# Minibinder design review: a helix-turn-helix domain containing protein from Streptomyces acidiscabies

Target sequence: MTLDQVARQAGVGIGTLYRHFPSREALVEALYREEVEQLCASVDTLLAQLRPDLALRSWMDHFADYVEAKREMGDALRALIDTGVVTAATSRERLAGALRHLLAAGAADGTLRADLRAEDMVTAVVGMVSATAIAGGREQLGRLFDLMLDAARGRVGEHGT

Starting binder: PSIEEIEEWIKLLLDIAEKFQKYAEEEEKKEGKNSFKTNLGKAYVKILLEFAKMALEELKKRQ

All structures and binding effects described here were computed, not measured.

## Threonine in place of Ile47, leucine in place of Phe51

As a result of threonine at 47 and leucine at 51, both in the binder's second helix, much predicted affinity was lost. Ile47 had rested against the target's Ala30, Leu31 and Glu34, which threonine only grazed. Phe51 had covered target Pro22, Ala26, Leu27 and Ala30; leucine gave up Pro22 and Ala26 while reaching Leu31. Smaller side chains probably covered this largely nonpolar patch less well, though their effects could not be separated. The starting design remained the incumbent.

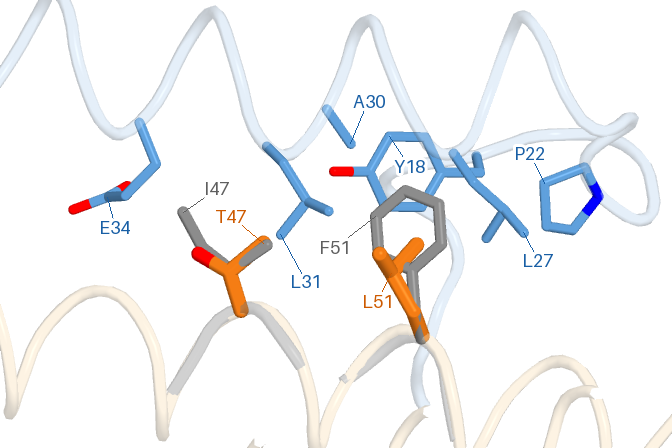
Changes to Thr47 and Leu51, overlaid near target Pro22, Leu27, Ala30, Leu31 and Glu34, with old side chains gray, new ones orange and target residues blue. Throughout, dashed lines are the polar contacts of just the one model drawn; a bond that most other predictions lack is treated as absent in the text.

## Leucine in place of Trp9

The modelled interface with leucine at 9, in the first helix, was plausibly as stable as before. Tryptophan had hydrogen-bonded to the backbone of target Pro22 and touched Arg24, Leu27 and Leu80; leucine merely brushed Pro22. New contacts from binder Phe20 and Tyr44 may have compensated. The change was not kept.

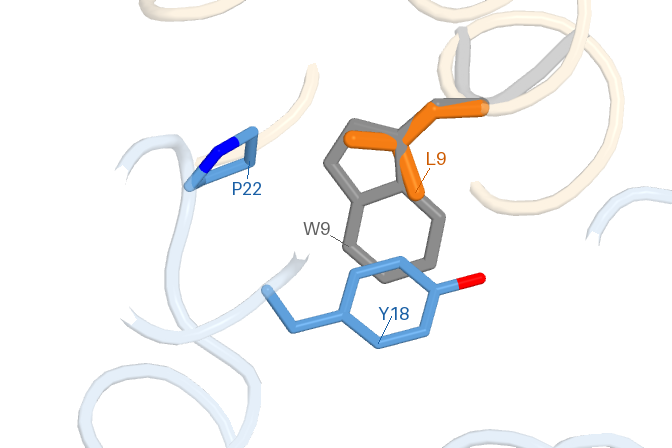
Leucine overlaid on Trp9, near target Tyr18 and Pro22.

## Leucine in place of Tyr44

With leucine at 44, in the second helix, the binder was predicted to bind less tightly. Tyrosine had lain against target Leu31 and Glu35, hydrogen-bonding to the latter. Leucine touched both, and Glu34 too, but could not form the bond, suggesting that greasy contact alone was insufficient here. Tyr44 stayed.

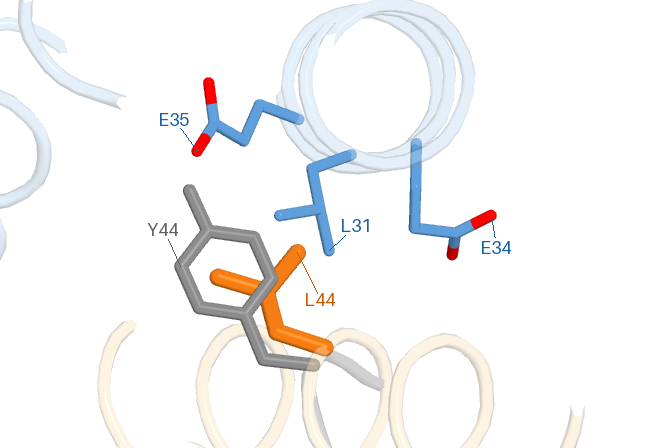
Leucine overlaid on Tyr44, near target Leu31, Glu34 and Glu35.

## Alanine in place of Ile16

Modelling alanine at 16, in the first helix, suggested better binding. Isoleucine had pressed against target Ala76 and Leu80, whereas alanine only skimmed Ala76 and Leu77. Binder Trp9, Phe20 and Tyr44 gained contacts with target Ser23, Glu72 and Ala69, respectively, although Trp9 lost its hydrogen bond. Removing bulk may have let the helices settle more comfortably. This candidate became the incumbent.

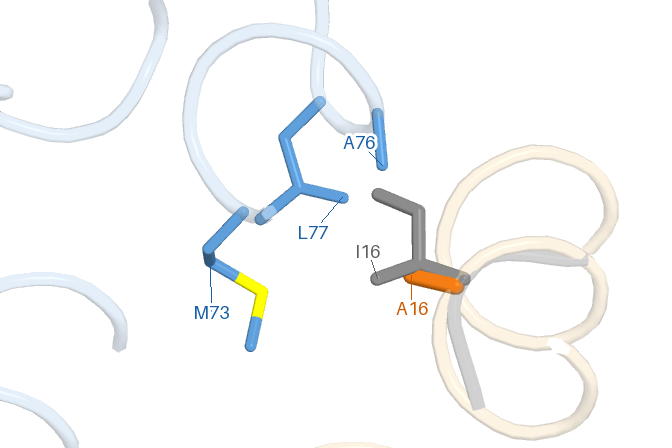
Alanine overlaid on Ile16, near target Met73, Ala76 and Leu77.

## Leucine in place of Pro1, threonine in place of Glu18

With leucine at 1 and threonine at 18 installed, the candidate was expected to prove an equivalent binder. At the binder's N-terminus, leucine met target Phe21 as proline had, both offering a nonpolar surface. Position 18, in the first helix, made no lasting target contact either way. Neither change was retained.

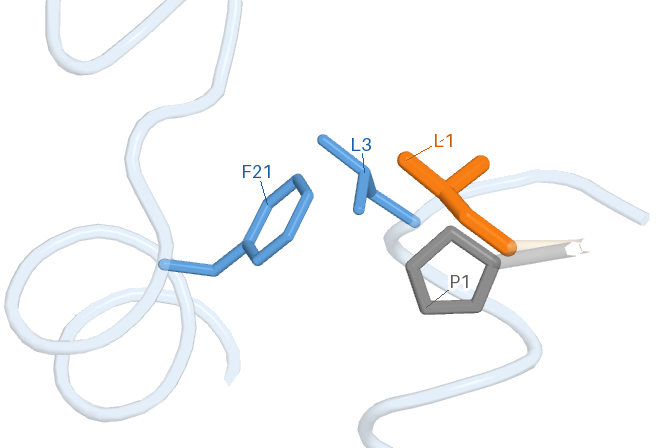
Leucine overlaid on Pro1, near target Leu3 and Phe21.

## Glutamine in place of Asn39

As a result of glutamine at 39, predicted affinity was neither gained nor lost. Both amides on the second helix barely reached target Gln38, so the extra length apparently found no use. The incumbent stood.

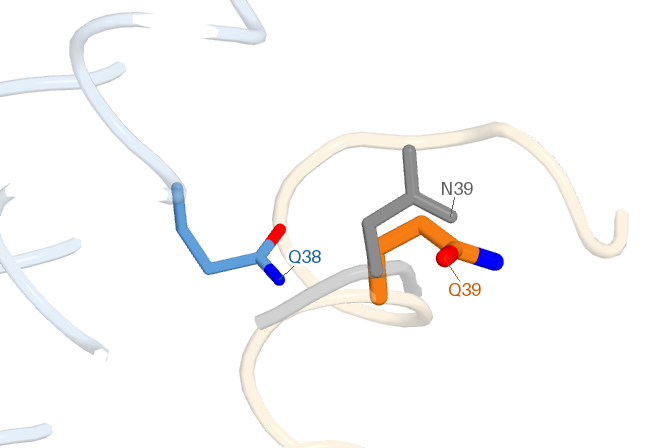
Glutamine in place of Asn39, beside target Gln38.

## Glycine in place of Leu12

The computed interface with glycine at 12 was plausibly no more or less stable. This first-helix leucine had only grazed target Ala76 and Leu77, and glycine stayed marginally near Leu77, so there was probably little to lose. Leu12 remained.

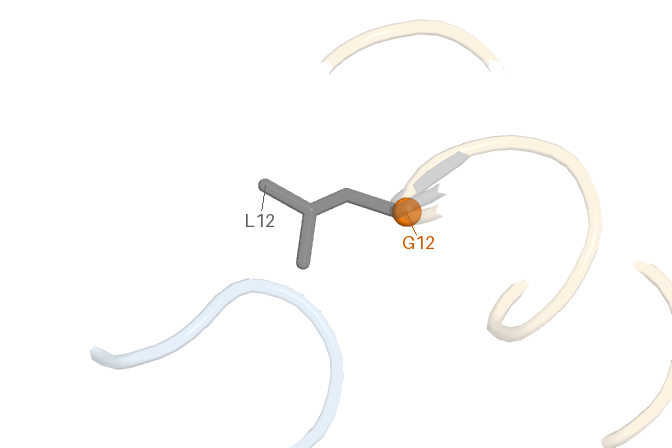
Glycine overlaid on Leu12, with no target residue close enough to draw.

## Alanine in place of Lys53

With alanine at 53, the modelled binder appeared to bind just as tightly. Either side chain, on the second helix, only brushed target Val6, suggesting that lysine's charge contributed little. The change was dropped.

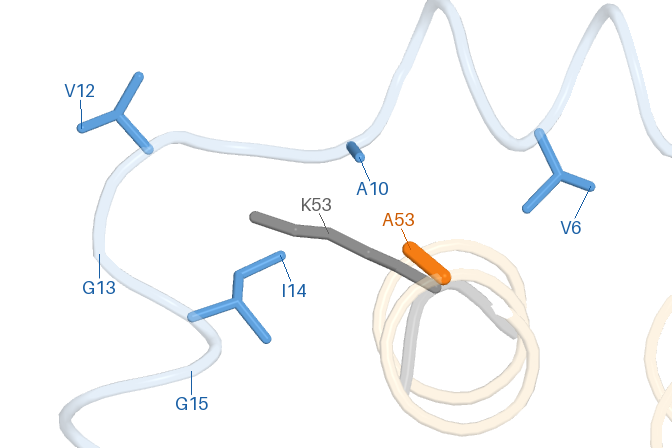
Alanine in place of Lys53, near target Val6, Ala10 and Val12 through Gly15.

## Leucine in place of Glu31

Modelling leucine at 31 suggested unchanged binding. Neither residue engaged the target steadily from this late first-helix position. Binder Trp9 regained its hydrogen bond, as in the two preceding candidates, again without evident benefit. The incumbent held.

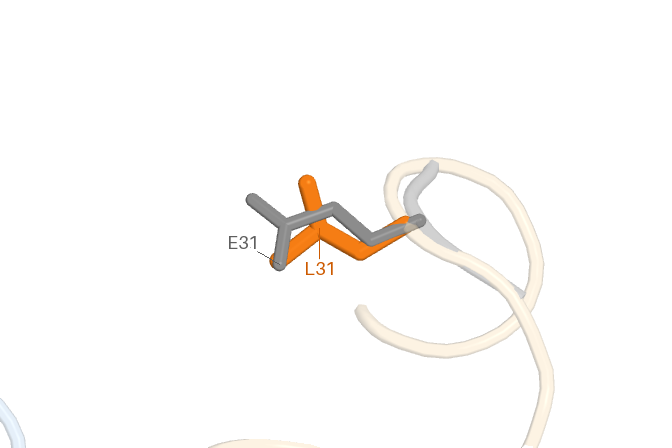
Leucine overlaid on Glu31, with no target residue close enough to draw.

## Alanine in place of Gly41, glycine in place of Ala43

With alanine at 41 and glycine at 43 installed in the second helix, the candidate was predicted to prove a superior binder. Gly41 had lacked a steady target contact, while alanine just reached target Met73. Ala43 had rested on target Glu34; glycine only skimmed Glu34 and Gln38.

Elsewhere, binder Ala16 and Lys19 gained contacts with target Leu80 and Ala76, and Trp9's hydrogen bond returned, while Phe20, Leu40 and Tyr44 gave up some contacts. A subtle reseating of the helices may explain the gain, but neither change was isolated. Both entered the new incumbent.

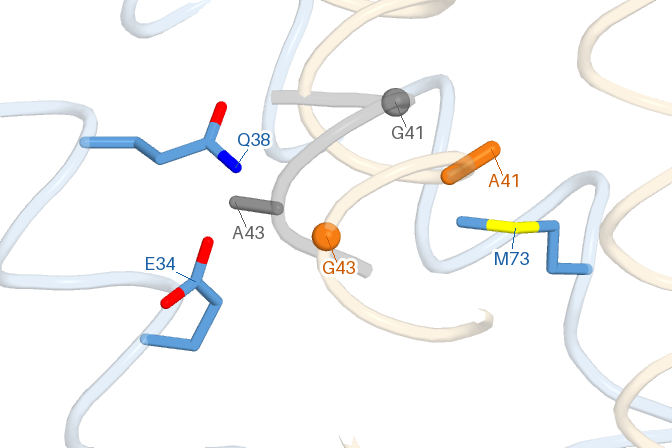
Alanine in place of Gly41 and glycine in place of Ala43, near target Glu34, Gln38 and Met73.

## Phenylalanine in place of Tyr23

As a result of phenylalanine at 23, in the first helix, predicted affinity held level. The ring still lay against target Ala69, Glu72 and Met73 but lost tyrosine's hydrogen bond to Glu72, so the hydroxyl seemed dispensable. The incumbent kept tyrosine.

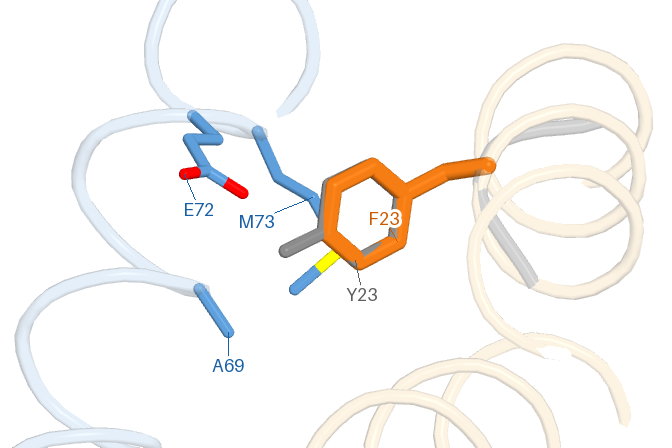
Phenylalanine in place of Tyr23, beside target Ala69, Glu72 and Met73.

## Phenylalanine in place of Leu12, leucine in place of Phe20

With phenylalanine at 12 and leucine at 20, the modelled interface was plausibly as stable as before. Leu12 had barely reached target Arg24 and Leu80, while phenylalanine settled against Ala79 and Leu80. Further along the first helix, Leu20 kept phenylalanine's contacts with target Met73 and Ala76 but lost Leu77. Gain and loss may have cancelled. Neither change advanced.

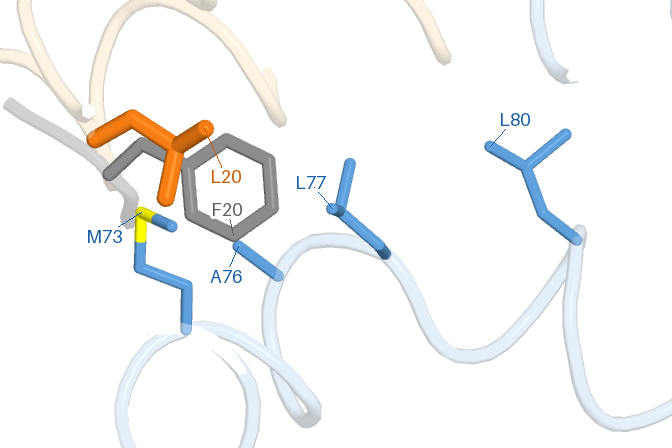
Leucine in place of Phe20, near target Met73, Ala76, Leu77 and Leu80.

## Lysine in place of Glu27

With lysine at 27, in the first helix, the binder appeared equally tight in the prediction. Glutamate had sat near the like-charged target Glu72, and lysine formed a salt bridge with it. Surrounding water may have muted both repulsion and attraction. The incumbent was unchanged.

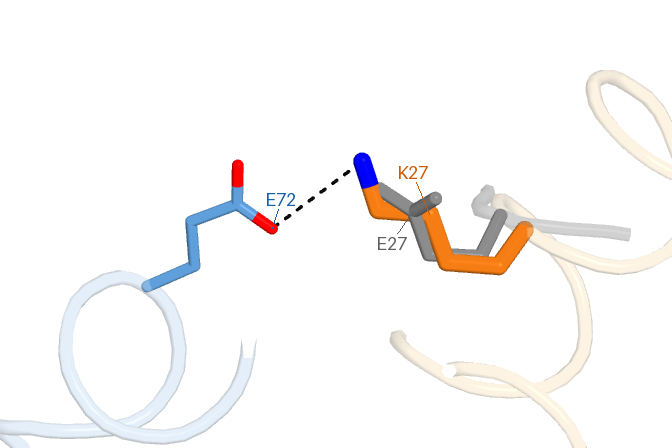
Lysine in place of Glu27, beside target Glu72.

## Asparagine in place of Phe51

Modelling asparagine at 51 suggested poorer binding. Of the ring's target partners, Pro22, Ala26, Leu27 and Ala30, only Leu27 remained, and binder Trp9 lost its hold on target Pro22 and Ser23. A small polar amide probably left this nonpolar patch poorly covered. Phe51 stayed.

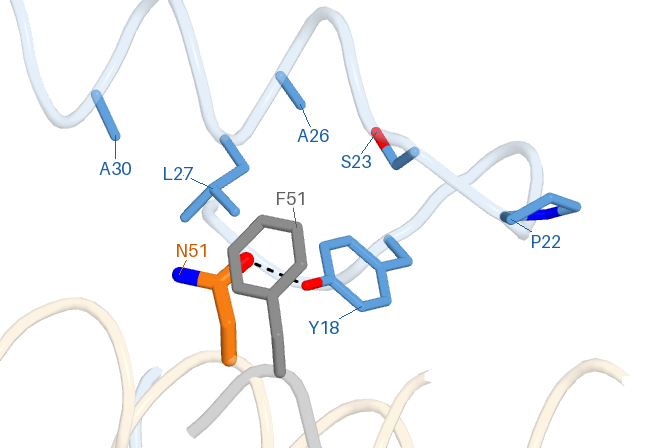
Asparagine in place of Phe51, near target Pro22, Ala26, Leu27 and Ala30.

## Valine in place of Phe36, threonine in place of Tyr44

With valine at 36 and threonine at 44 installed, the candidate was expected to prove a far inferior binder. Early in the second helix, valine kept phenylalanine's contacts with target His62, Asp65 and Tyr66 but lost Gln38 and Leu39. Tyr44 had spanned target Leu31, Glu35, Met73 and Leu77, hydrogen-bonding to Glu35; threonine only grazed Leu31. Either lost ring could have contributed. Both changes were discarded.

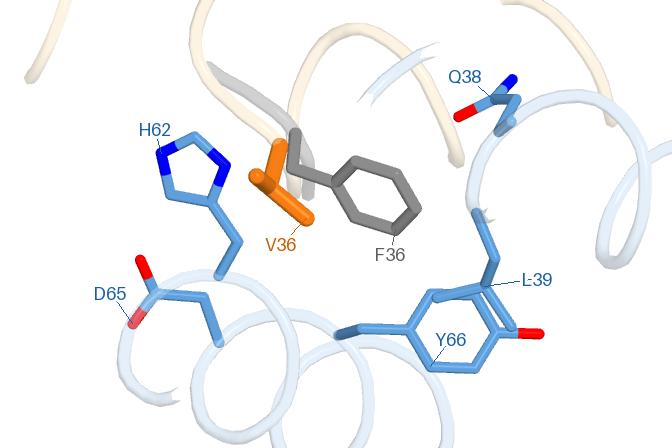
Valine in place of Phe36, near target Gln38, Leu39, His62, Asp65 and Tyr66.

## Threonine in place of Tyr44

As a result of threonine at 44 alone, much predicted affinity was lost. Again it only grazed target Leu31, apparently too short to bond with Glu35 or reach Met73 and Leu77. New contacts from binder Leu12 and Leu13 did not compensate. This change could therefore account for the preceding loss, leaving valine's effect unresolved. Tyr44 was retained.

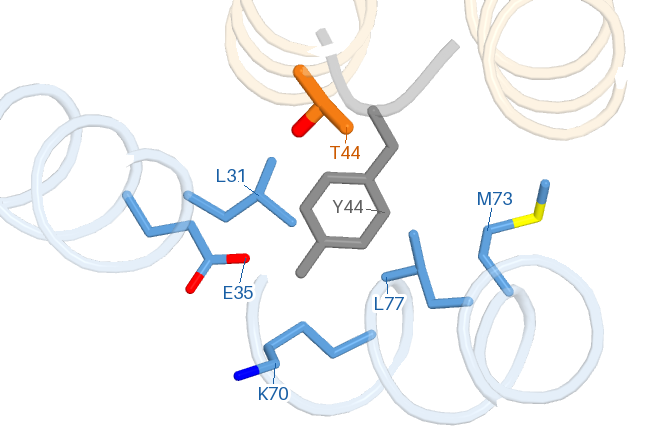
Threonine in place of Tyr44, near target Leu31, Glu35, Met73 and Leu77.

## Leucine in place of Phe36, lysine in place of Phe51

With leucine at 36 and lysine at 51, the computed interface was plausibly less stable. Leucine, like valine, kept target His62, Asp65 and Tyr66 but missed Gln38 and Leu39. Lysine barely reached target Pro22, Leu27 and Ala30, a surface presumably ill suited to its charge. The result fitted a preference for Phe51, although the changes were not separated. The incumbent stood.

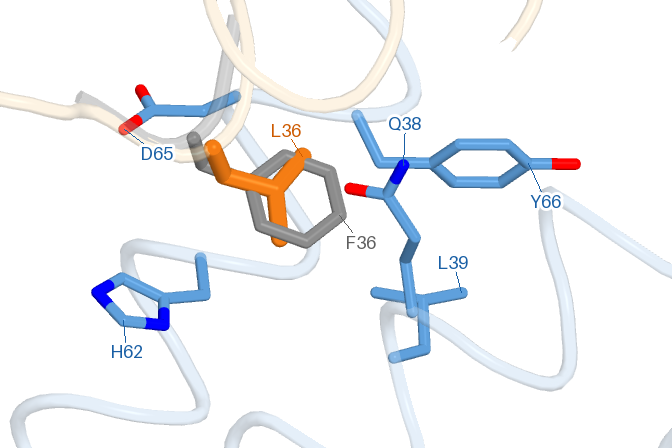
Leucine in place of Phe36, near target Gln38, Leu39, His62, Asp65 and Tyr66.

## Arginine in place of Glu27, alanine in place of Gly43

With arginine at 27 and alanine at 43, the binder was predicted to bind just as tightly. Arginine removed the like-charge pairing with target Glu72 but barely reached that residue. Alanine restored the contact with target Glu34 that glycine had loosened. This hinted that Ala41 mattered more than Gly43 in the earlier gain, though arginine clouded the comparison. Neither change was adopted.

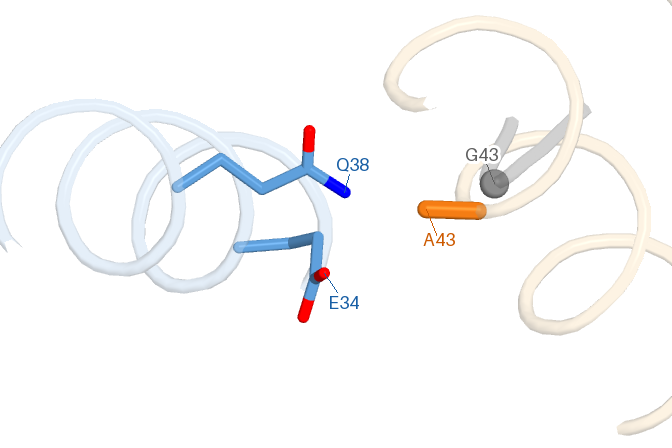
Alanine in place of Gly43, beside target Glu34 and Gln38.

## The resulting design

The best design carried alanine in place of Ile16, alanine in place of Gly41 and glycine in place of Ala43. Its predicted binding was far better than the starting design's, and its interface was modelled with confidence.

Final binder: PSIEEIEEWIKLLLDAAEKFQKYAEEEEKKEGKNSFKTNLAKGYVKILLEFAKMALEELKKRQ

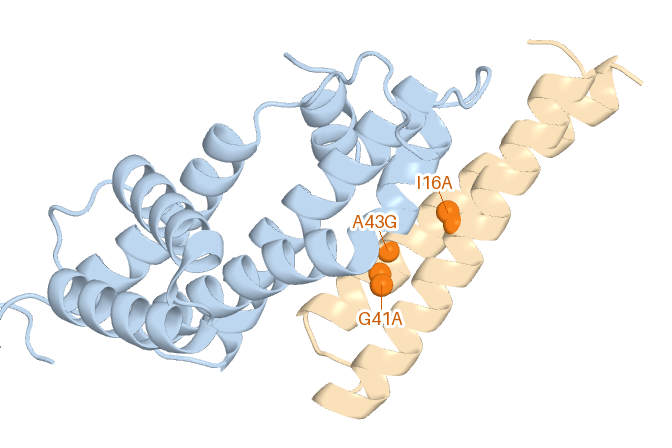
The final complex, with the target pale blue, the binder pale orange and side chains differing from the start as orange spheres.

## What the predictions favored against this target

The clearest preferences were two aromatic residues on the binder's second helix. Tyr44 spanned target Leu31, Met73 and Leu77 while hydrogen-bonding to Glu35, and Phe51 covered target Pro22, Ala26, Leu27 and Ala30. Binder Ile47, on target Ala30, Leu31 and Glu34, and Phe36, around target Tyr66, also looked worth preserving, though neither was changed alone.

The predictions favored alanine over isoleucine at binder position 16, facing target Leu80, and Ala41 together with Gly43, although glycine may have been optional. Binder positions 20 and 23 met target Met73 with largely nonpolar side chains and tolerated the conservative changes tried. Trp9 was replaceable in the starting design despite its broad contacts.

The changes to avoid were shorter side chains at 44 and small or polar ones at 51. Pairing a positive charge with target Glu72 from position 27 brought no predicted benefit, nor did the changes at peripheral binder positions 1, 12, 18, 31, 39 and 53.